The target is a universal stress protein from Miltoncostaea.

Target sequence: MGAFRHVACCIDASRSGGAALEEARGLSDAVGGRLSLVHAGPYTLTFEEVDGRRVPVREDLNAAARDWLRRRAGEIPGAEPVFLQGERGPAACAWAEEAGADLIVVGAGSGRLPGLVPGGFVHHLLEHAPCPVLVVRPRVRGGAAPSPAGGVAGR

Starting minibinder: MTEKLIEQFQELLSLLSERHDDPSELKVVLSKTLPGKIKAEQFPFSGPYDEEDGEYYFYYNGKEFIVVVEFDD

Predicted complex (target, then binder):
């Protein structure tokens, strides 16, 4: 039975999220596995007036996030968009266990990668994920030569 | 069971080695799916432990990986 039958990439719009997606795509392609693009969106409450009363209303920010996720998945043949509502960490872990994901890929943030204590979402994954977690750091741009991706410098 | 998980981890490092000239840009975490601590010696590519960050440096195919092992028995 081959490894990585179901790779889950927890993505957002950040630069590290893009790097995580590229890695997850490459891994799933290499083994012919299933790829899910997972994004969690909390409820965003606003208020509308209805008959003189303020009524809590969920904004369509989730609709935009669902559209964004669908577009990102559509750019990758065979990728499946998975939108979750709730807290990102608990929702992603519960989903991964139920869906049988055997690798979670996630970005480390905006290019500041703490060694042991990442942000709340990644920290929750490290503590509770039902499978291995691959944390992808974006490259840091220096004032020197750029870091090629497997090109001339061999790095 | 532990051997199966080690084989899956080796396959992961092999795939990452093929994709990256410098895989130290990645952090691989062995968490809840690996009961008990996996000793670095069980990997033919194990390297030094960084006490400051709680990370192992593993070497596979001449490339450096950062590996975090997070378990309590």
């Amino acid at each position: 039975m081959g490894a990585f039958r179901h790779v889950a990439c927890c993505i957002d719009a950040s630069r590290s999220g893009g790097a995580a997606l590229e890695e997850a795509r490459g891994l799933s392609d290499a083994v012919g596995g299933r790829l899910s693009l997972v994004h969690a969106g909390p409820y965003t409450l606003t208020f509308e007036e209805v008959d003189g009363r303020r009524v809590p209303v969920r904004e369509d920010l989730n609709a935009a996030a669902r559209d964004w996720l669908r577009r990102r998945a559509g750019e990758i043949p065979g990728a499946e968009p998975v939108f979750l509502q709730g807290e990102r960490g608990p929702a992603a872990c519960a989903w991964a266990e139920e869906a049988g994901a055997d690798l979670i890929v996630v970005g480390a943030g905006s290019g500041r990668l703490p060694g042991l204590v990442p942000g709340g979402f990644v920290h929750h994954l490290l503590e509770h994920a039902p499978c291995p977690v691959l944390v992808v750091r974006p490259r840091v741009r220096g004032g020197a030569a750029p870091s090629p991706a497997g090109g001339v410098a061999g790095r | 069971m532990t051997e199966k998980l080690i084989e899956q981890f080796q396959e992961l490092l092999s795939l990452l080695s093929e994709r990256h000239d410098d895989p130290s840009e990645l952090k691989v975490v062995l968490s809840k799916t690996l009961p008990g601590k996996i000793k670095a010696e069980q990997f033919p590519f194990s390297g030094p432990y960084d006490e400051e960050d709680g990370e192992y440096y593993f070497y596979y195919n001449g490339k450096e990986f950062i590996v975090v092992v997070e378990f309590d028995d």

All structures and changes in binding described here are computed predictions, not measurements.

## Mutant 1: E55A

E55A leaves computed binding about the same. Glu55, on the binder's third strand, only grazes the target's Gly115, and alanine makes no lasting contact, so there appears to be little to lose. The starting design remains the current lead.

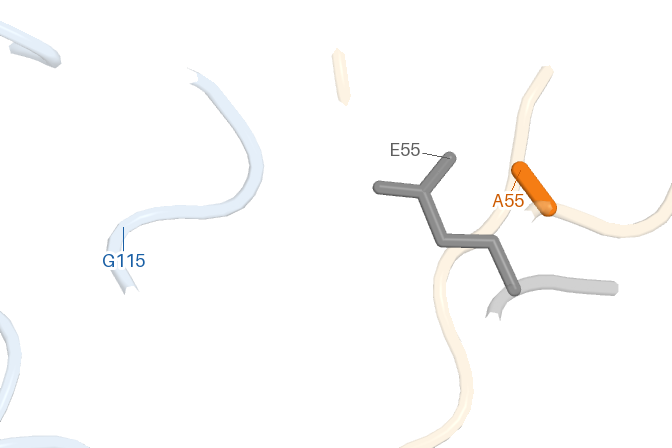
E55A beside the target's Gly115, with the old side chain in gray, the new one in orange and the target in blue. In every panel, a dashed line is a polar contact in that particular model; the text counts only contacts that most of the models share.

## Mutant 2: V29I

V29I is predicted to boost binding and becomes the current lead. On the binder's first strand, both residues form a backbone hydrogen bond with the target's Val133 and rest against its Leu126. Isoleucine's other side-chain contact is with Val135 instead of Val133, suggesting that an extra carbon fits this hydrophobic patch better.

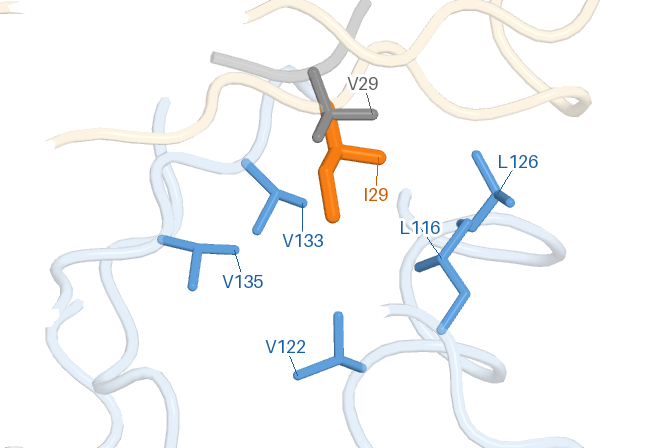
V29I among target residues Leu126, Val133 and Val135.

## Mutant 3: L34I

L34I makes little difference in silico and is not kept. Either isomer in this binder loop lies against the target's Pro130 and Cys131. Some contacts elsewhere, with the target's Arg137 and His128, disappear without evident cost.

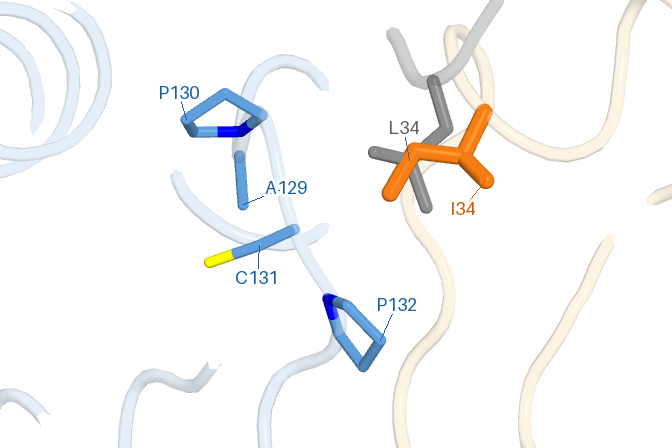
L34I next to the target's Pro130 and Cys131.

## Mutant 4: I66E

With I66E, computed binding goes down sharply. Ile66, on the binder's fourth strand, only brushes the target's Arg137, yet the mutant cannot be placed reliably on the target. So slight a contact does not explain the loss; a charge here may disturb the binder's own fold.

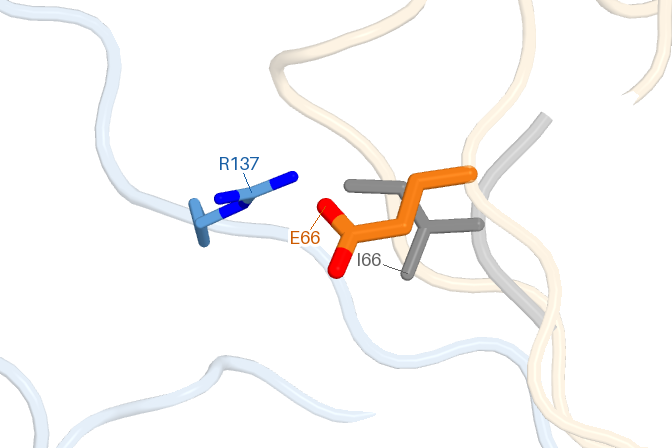
I66E near the target's Arg137.

## Mutant 5: L15W

L15W is strongly disfavored by the calculation. Leu15, on the binder's first helix, nestles against the target's Phe4, Leu27 and Val31, whereas tryptophan yields no dependable complex. The indole ring is probably too bulky for this hydrophobic site, and leucine stays.

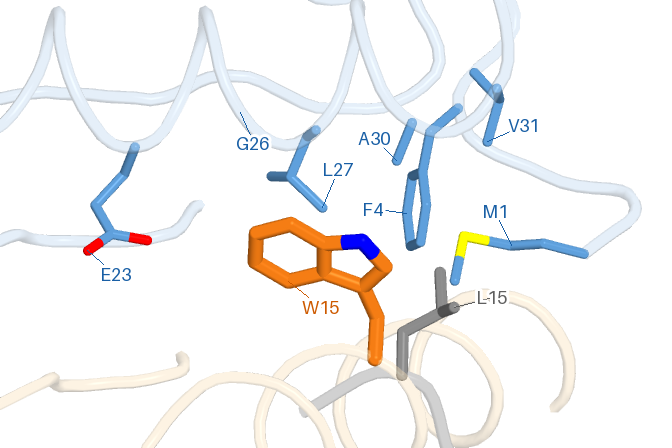
L15W among target residues Phe4, Leu27 and Val31.

## Mutant 6: K4R/V28I/V68I

K4R/V28I/V68I is expected to be a stronger binder, and all three substitutions are carried forward. Binder position 4, in the helix, has no stable target contact before or after, and position 28, on the first strand, still only skims the target's Val133 and Leu134. On the fourth strand, Ile68 settles against the target's Leu126, which valine scarcely reaches. That closer packing is a plausible cause, but no substitution is tested alone.

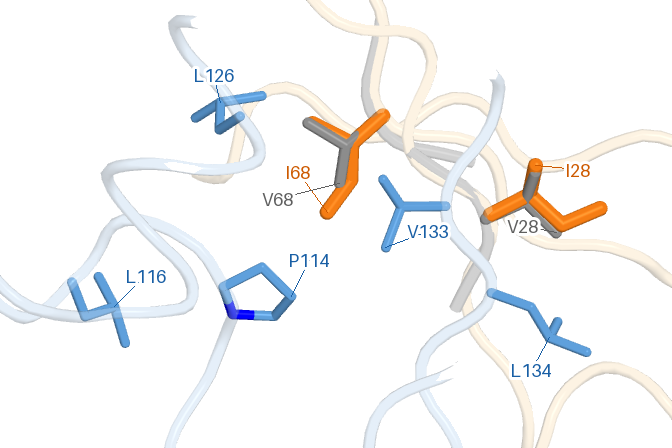
V68I and V28I with target residues Leu126, Val133 and Leu134.

## Mutant 7: K32Y

K32Y underperforms the current lead by a wide margin in silico. Lys32, in a binder loop, forms a salt bridge with the target's Glu127 and a backbone hydrogen bond with its Leu126. With tyrosine, no convincing arrangement emerges, perhaps because a neutral ring cannot replace a flexible, positive partner for the glutamate.

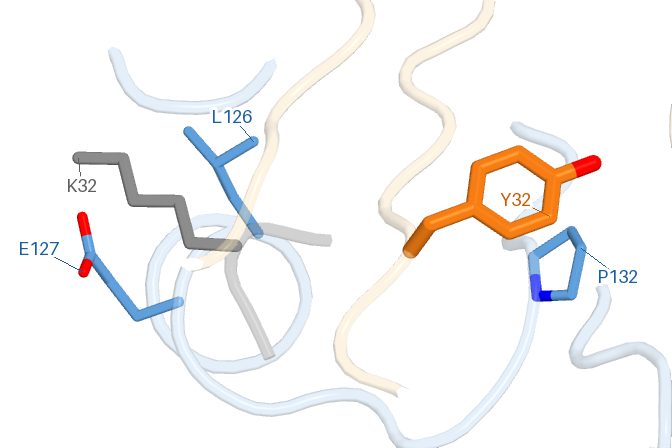
K32Y, laid onto the earlier design's pose, with the target's Leu126, Glu127 and Pro132.

## Mutant 8: E11L/L15V/L16P

E11L/L15V/L16P is predicted to diminish binding greatly. In the current lead's helix, Glu11 hydrogen-bonds to the backbone of the target's Ala3, while Leu15 and Leu16 together cover the target's Phe4, Leu27 and Leu134. The mutant has no trustworthy placement. Proline may break the helix, valine shortens a hydrophobic contact and leucine cannot make glutamate's hydrogen bond, but these effects cannot be separated.

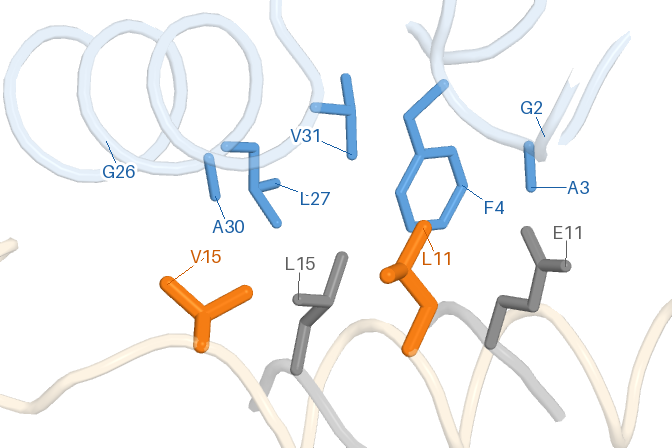
E11L and L15V with target residues Ala3, Phe4 and Leu27.

## Mutant 9: I29V/S31L/D53Y

I29V/S31L/D53Y is expected to be a weaker binder and is set aside. Val29 keeps only the contact with the target's Leu126. In the binder's loops, Leu31 trades serine's hydrogen bonds to the target backbone at Leu126 and Ala129 for contact with Pro132, and Tyr53 newly reaches the target's Arg112. The binder shifts, and its residues 29, 32 and 33 also lose hydrogen bonds. The new contacts apparently cannot compensate, though no single substitution can be blamed.

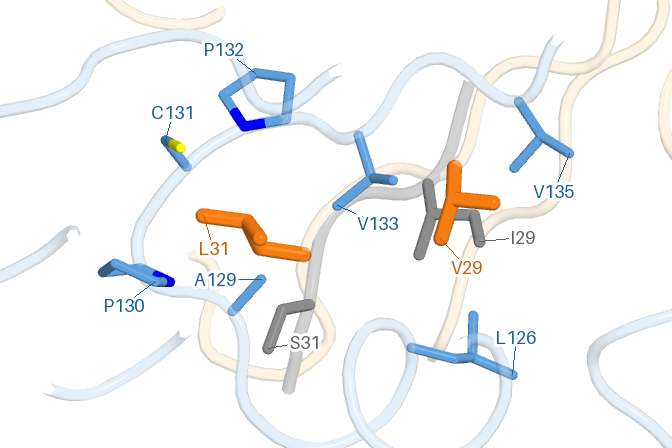
I29V and S31L with target residues Leu126, Ala129, Pro132 and Val133.

## Mutant 10: E25H

With E25H, computed binding goes up, giving a new current lead. Glu25, in the loop before the binder's first strand, hardly meets the target's Arg137. His25 forms a backbone hydrogen bond with it, and both touches and hydrogen-bonds to the target's Arg139, which also gains a bond to the binder's Asp22. These additions seem to outweigh lost contacts between the binder's Thr33 and the target's His128.

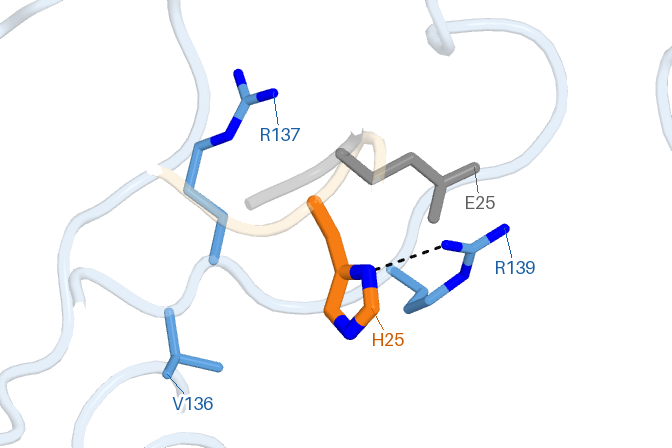
E25H beside the target's Val136, Arg137 and Arg139.

## Mutant 11: F9V

F9V is favored by the calculation and is carried forward. Neither residue at this helix position makes steady contact with the target, and the binder's Ile29 loses its packing against the target's Val133. The contacts do not explain the gain.

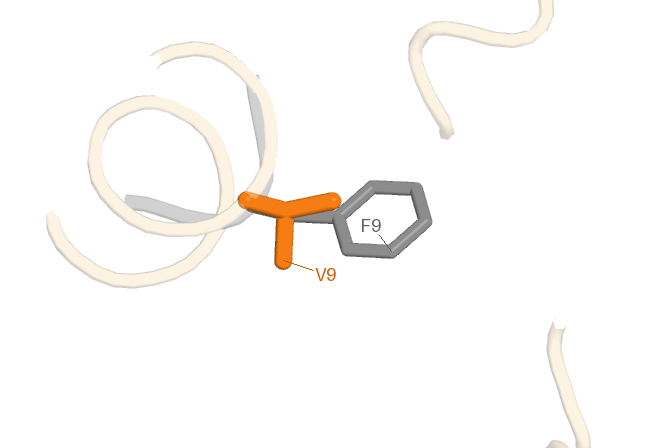
F9V, with no target residue close enough to be drawn.

## Mutant 12: K32R

K32R performs much like the current lead in silico, so lysine stays. Arginine preserves both the salt bridge to the target's Glu127 and the backbone bond to its Leu126. Taken with K32Y, this suggests that the site suits a long, positive side chain of either kind.

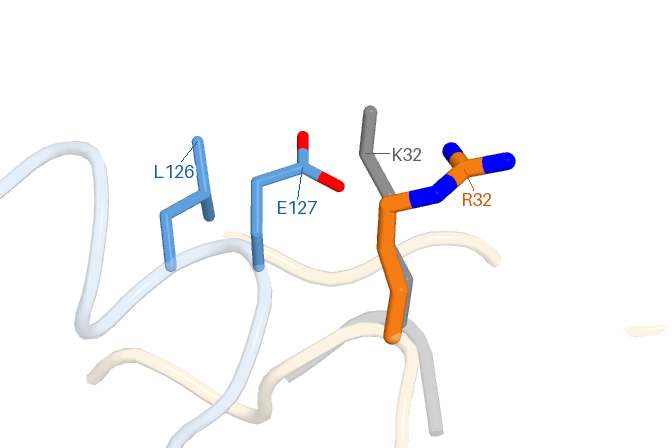
K32R with the target's Leu126 and Glu127, the old binder laid onto the new pose.

## Mutant 13: D53R

Computed binding holds steady with D53R, which is not adopted. Neither side chain in this binder loop engages the target consistently, which probably explains why reversing the charge matters so little.

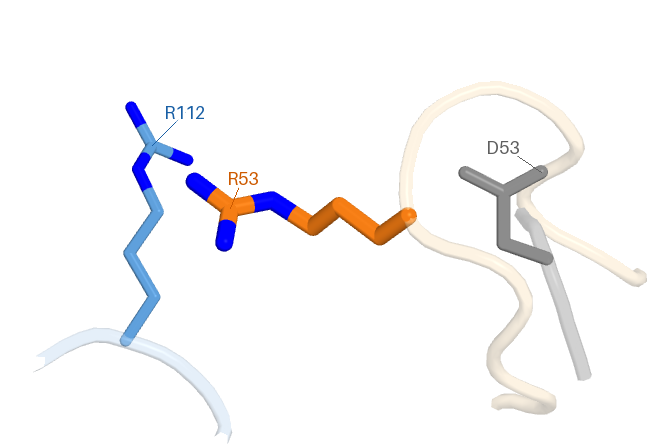
D53R near the target's Arg112, the old binder laid onto the new pose.

## Mutant 14: L5H

L5H is predicted to diminish binding. Leu5, early in the binder's helix, leans on the target's Pro132. Histidine gives up that contact, and the hydrogen bond from the binder's Glu11 to the target's Ala3 also disappears. Leucine, which is retained, likely suits the nonpolar proline ring better.

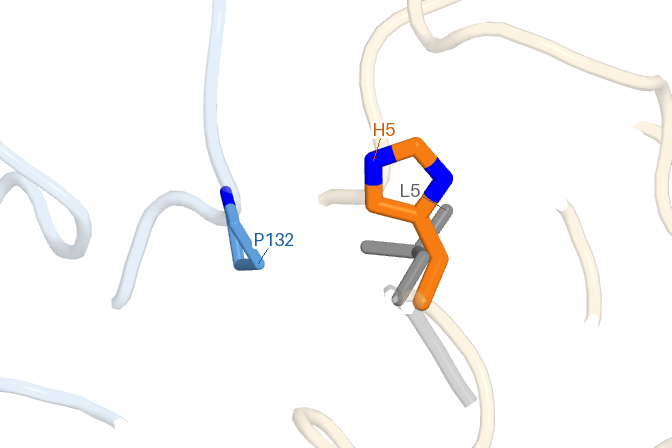
L5H beside the target's Pro132.

## Mutant 15: I28T

The calculation heavily disfavors I28T. Ile28 has only glancing contact with the target's Val133 and Leu134, yet threonine leaves the binder without a reliable docking position. Direct contacts cannot account for this; a polar group may unsettle the binder strand that pairs with the target.

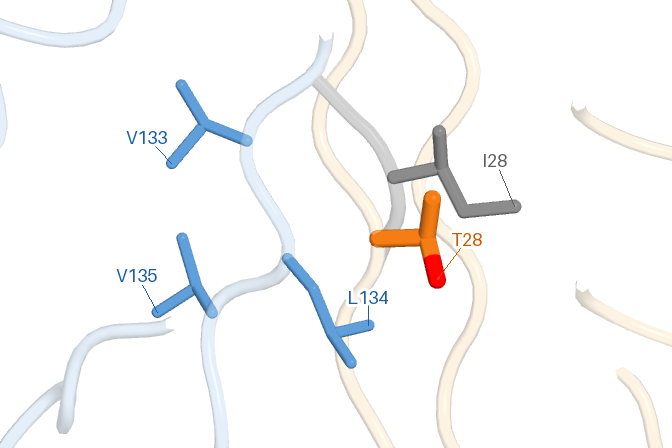
I28T with target residues Val133, Leu134 and Val135.

## Mutant 16: I29Y

I29Y underperforms in silico and is dropped. Tyrosine keeps isoleucine's contacts with the target's Leu126, Val133 and Val135, but the binder's Lys32 loses its backbone bond to Leu126 and its packing against Glu127. The binder's Glu70 also comes close to that like-charged target glutamate. Isoleucine appears to fill the site better than valine without disturbing its neighbors as tyrosine does.

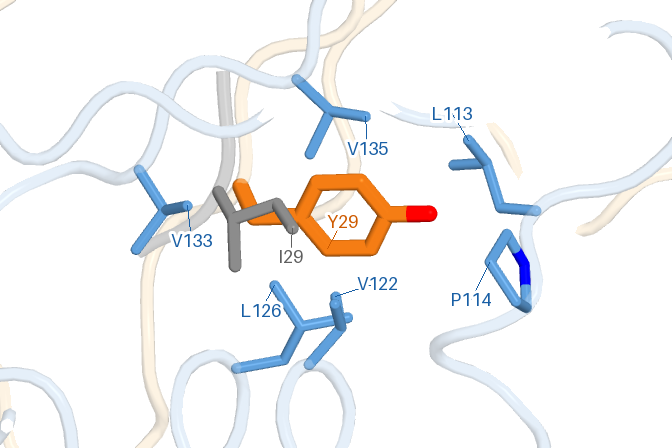
I29Y among target residues Val122, Leu126, Val133 and Val135.

## Mutant 17: H25W

With H25W, computed binding goes down, so histidine stays. Tryptophan retains the backbone bond to the target's Arg137, but lies against its Val136 and Arg139, whereas histidine in the current lead rests on Arg137 itself. A compact polar ring may suit this spot better than either a bulky indole or glutamate.

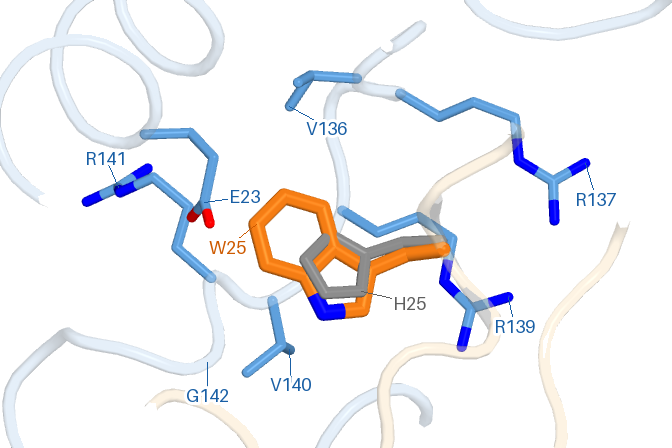
H25W with target residues Val136, Arg137 and Arg139.

## What the predictions favor

The best design combines K4R/F9V/E25H/V28I/V29I/V68I. Its interface is modelled with confidence, and it is predicted to bind far better than the starting design.

Final sequence: MTERLIEQVQELLSLLSERHDDPSHLKIILSKTLPGKIKAEQFPFSGPYDEEDGEYYFYYNGKEFIVIVEFDD

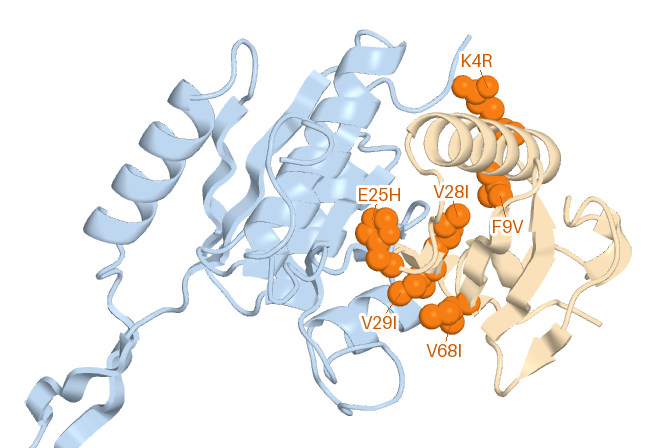
The final complex, with the target in pale blue, the binder in pale orange and side chains that differ from the start as orange spheres.

The predictions favor a binder that pairs a strand with the target and lays a helix alongside. Binder residues 25, 27 and 29 make backbone hydrogen bonds to the target's Arg137, Val135 and Val133, with histidine preferred at 25 and isoleucine at 29. Helix leucines at 5, 12, 15 and 16 cover the target's Pro132, Phe4, Leu27, Leu103 and Leu134, while the binder's Leu26, Leu30 and Leu34 extend the hydrophobic contact.

Polar residues complete the modelled interface. The binder's Arg19 and His20 meet the target's Glu23, its Glu11, Ser31 and Thr33 bond to the target backbone, and lysine or arginine at 32 pairs with the target's Glu127.

The calculation disfavors large aromatic side chains at binder positions 15, 25, 29 and 32, and polar replacements at 5, 28 and 66, even though the latter two hardly reach the target. Proline within the helix is probably also best avoided.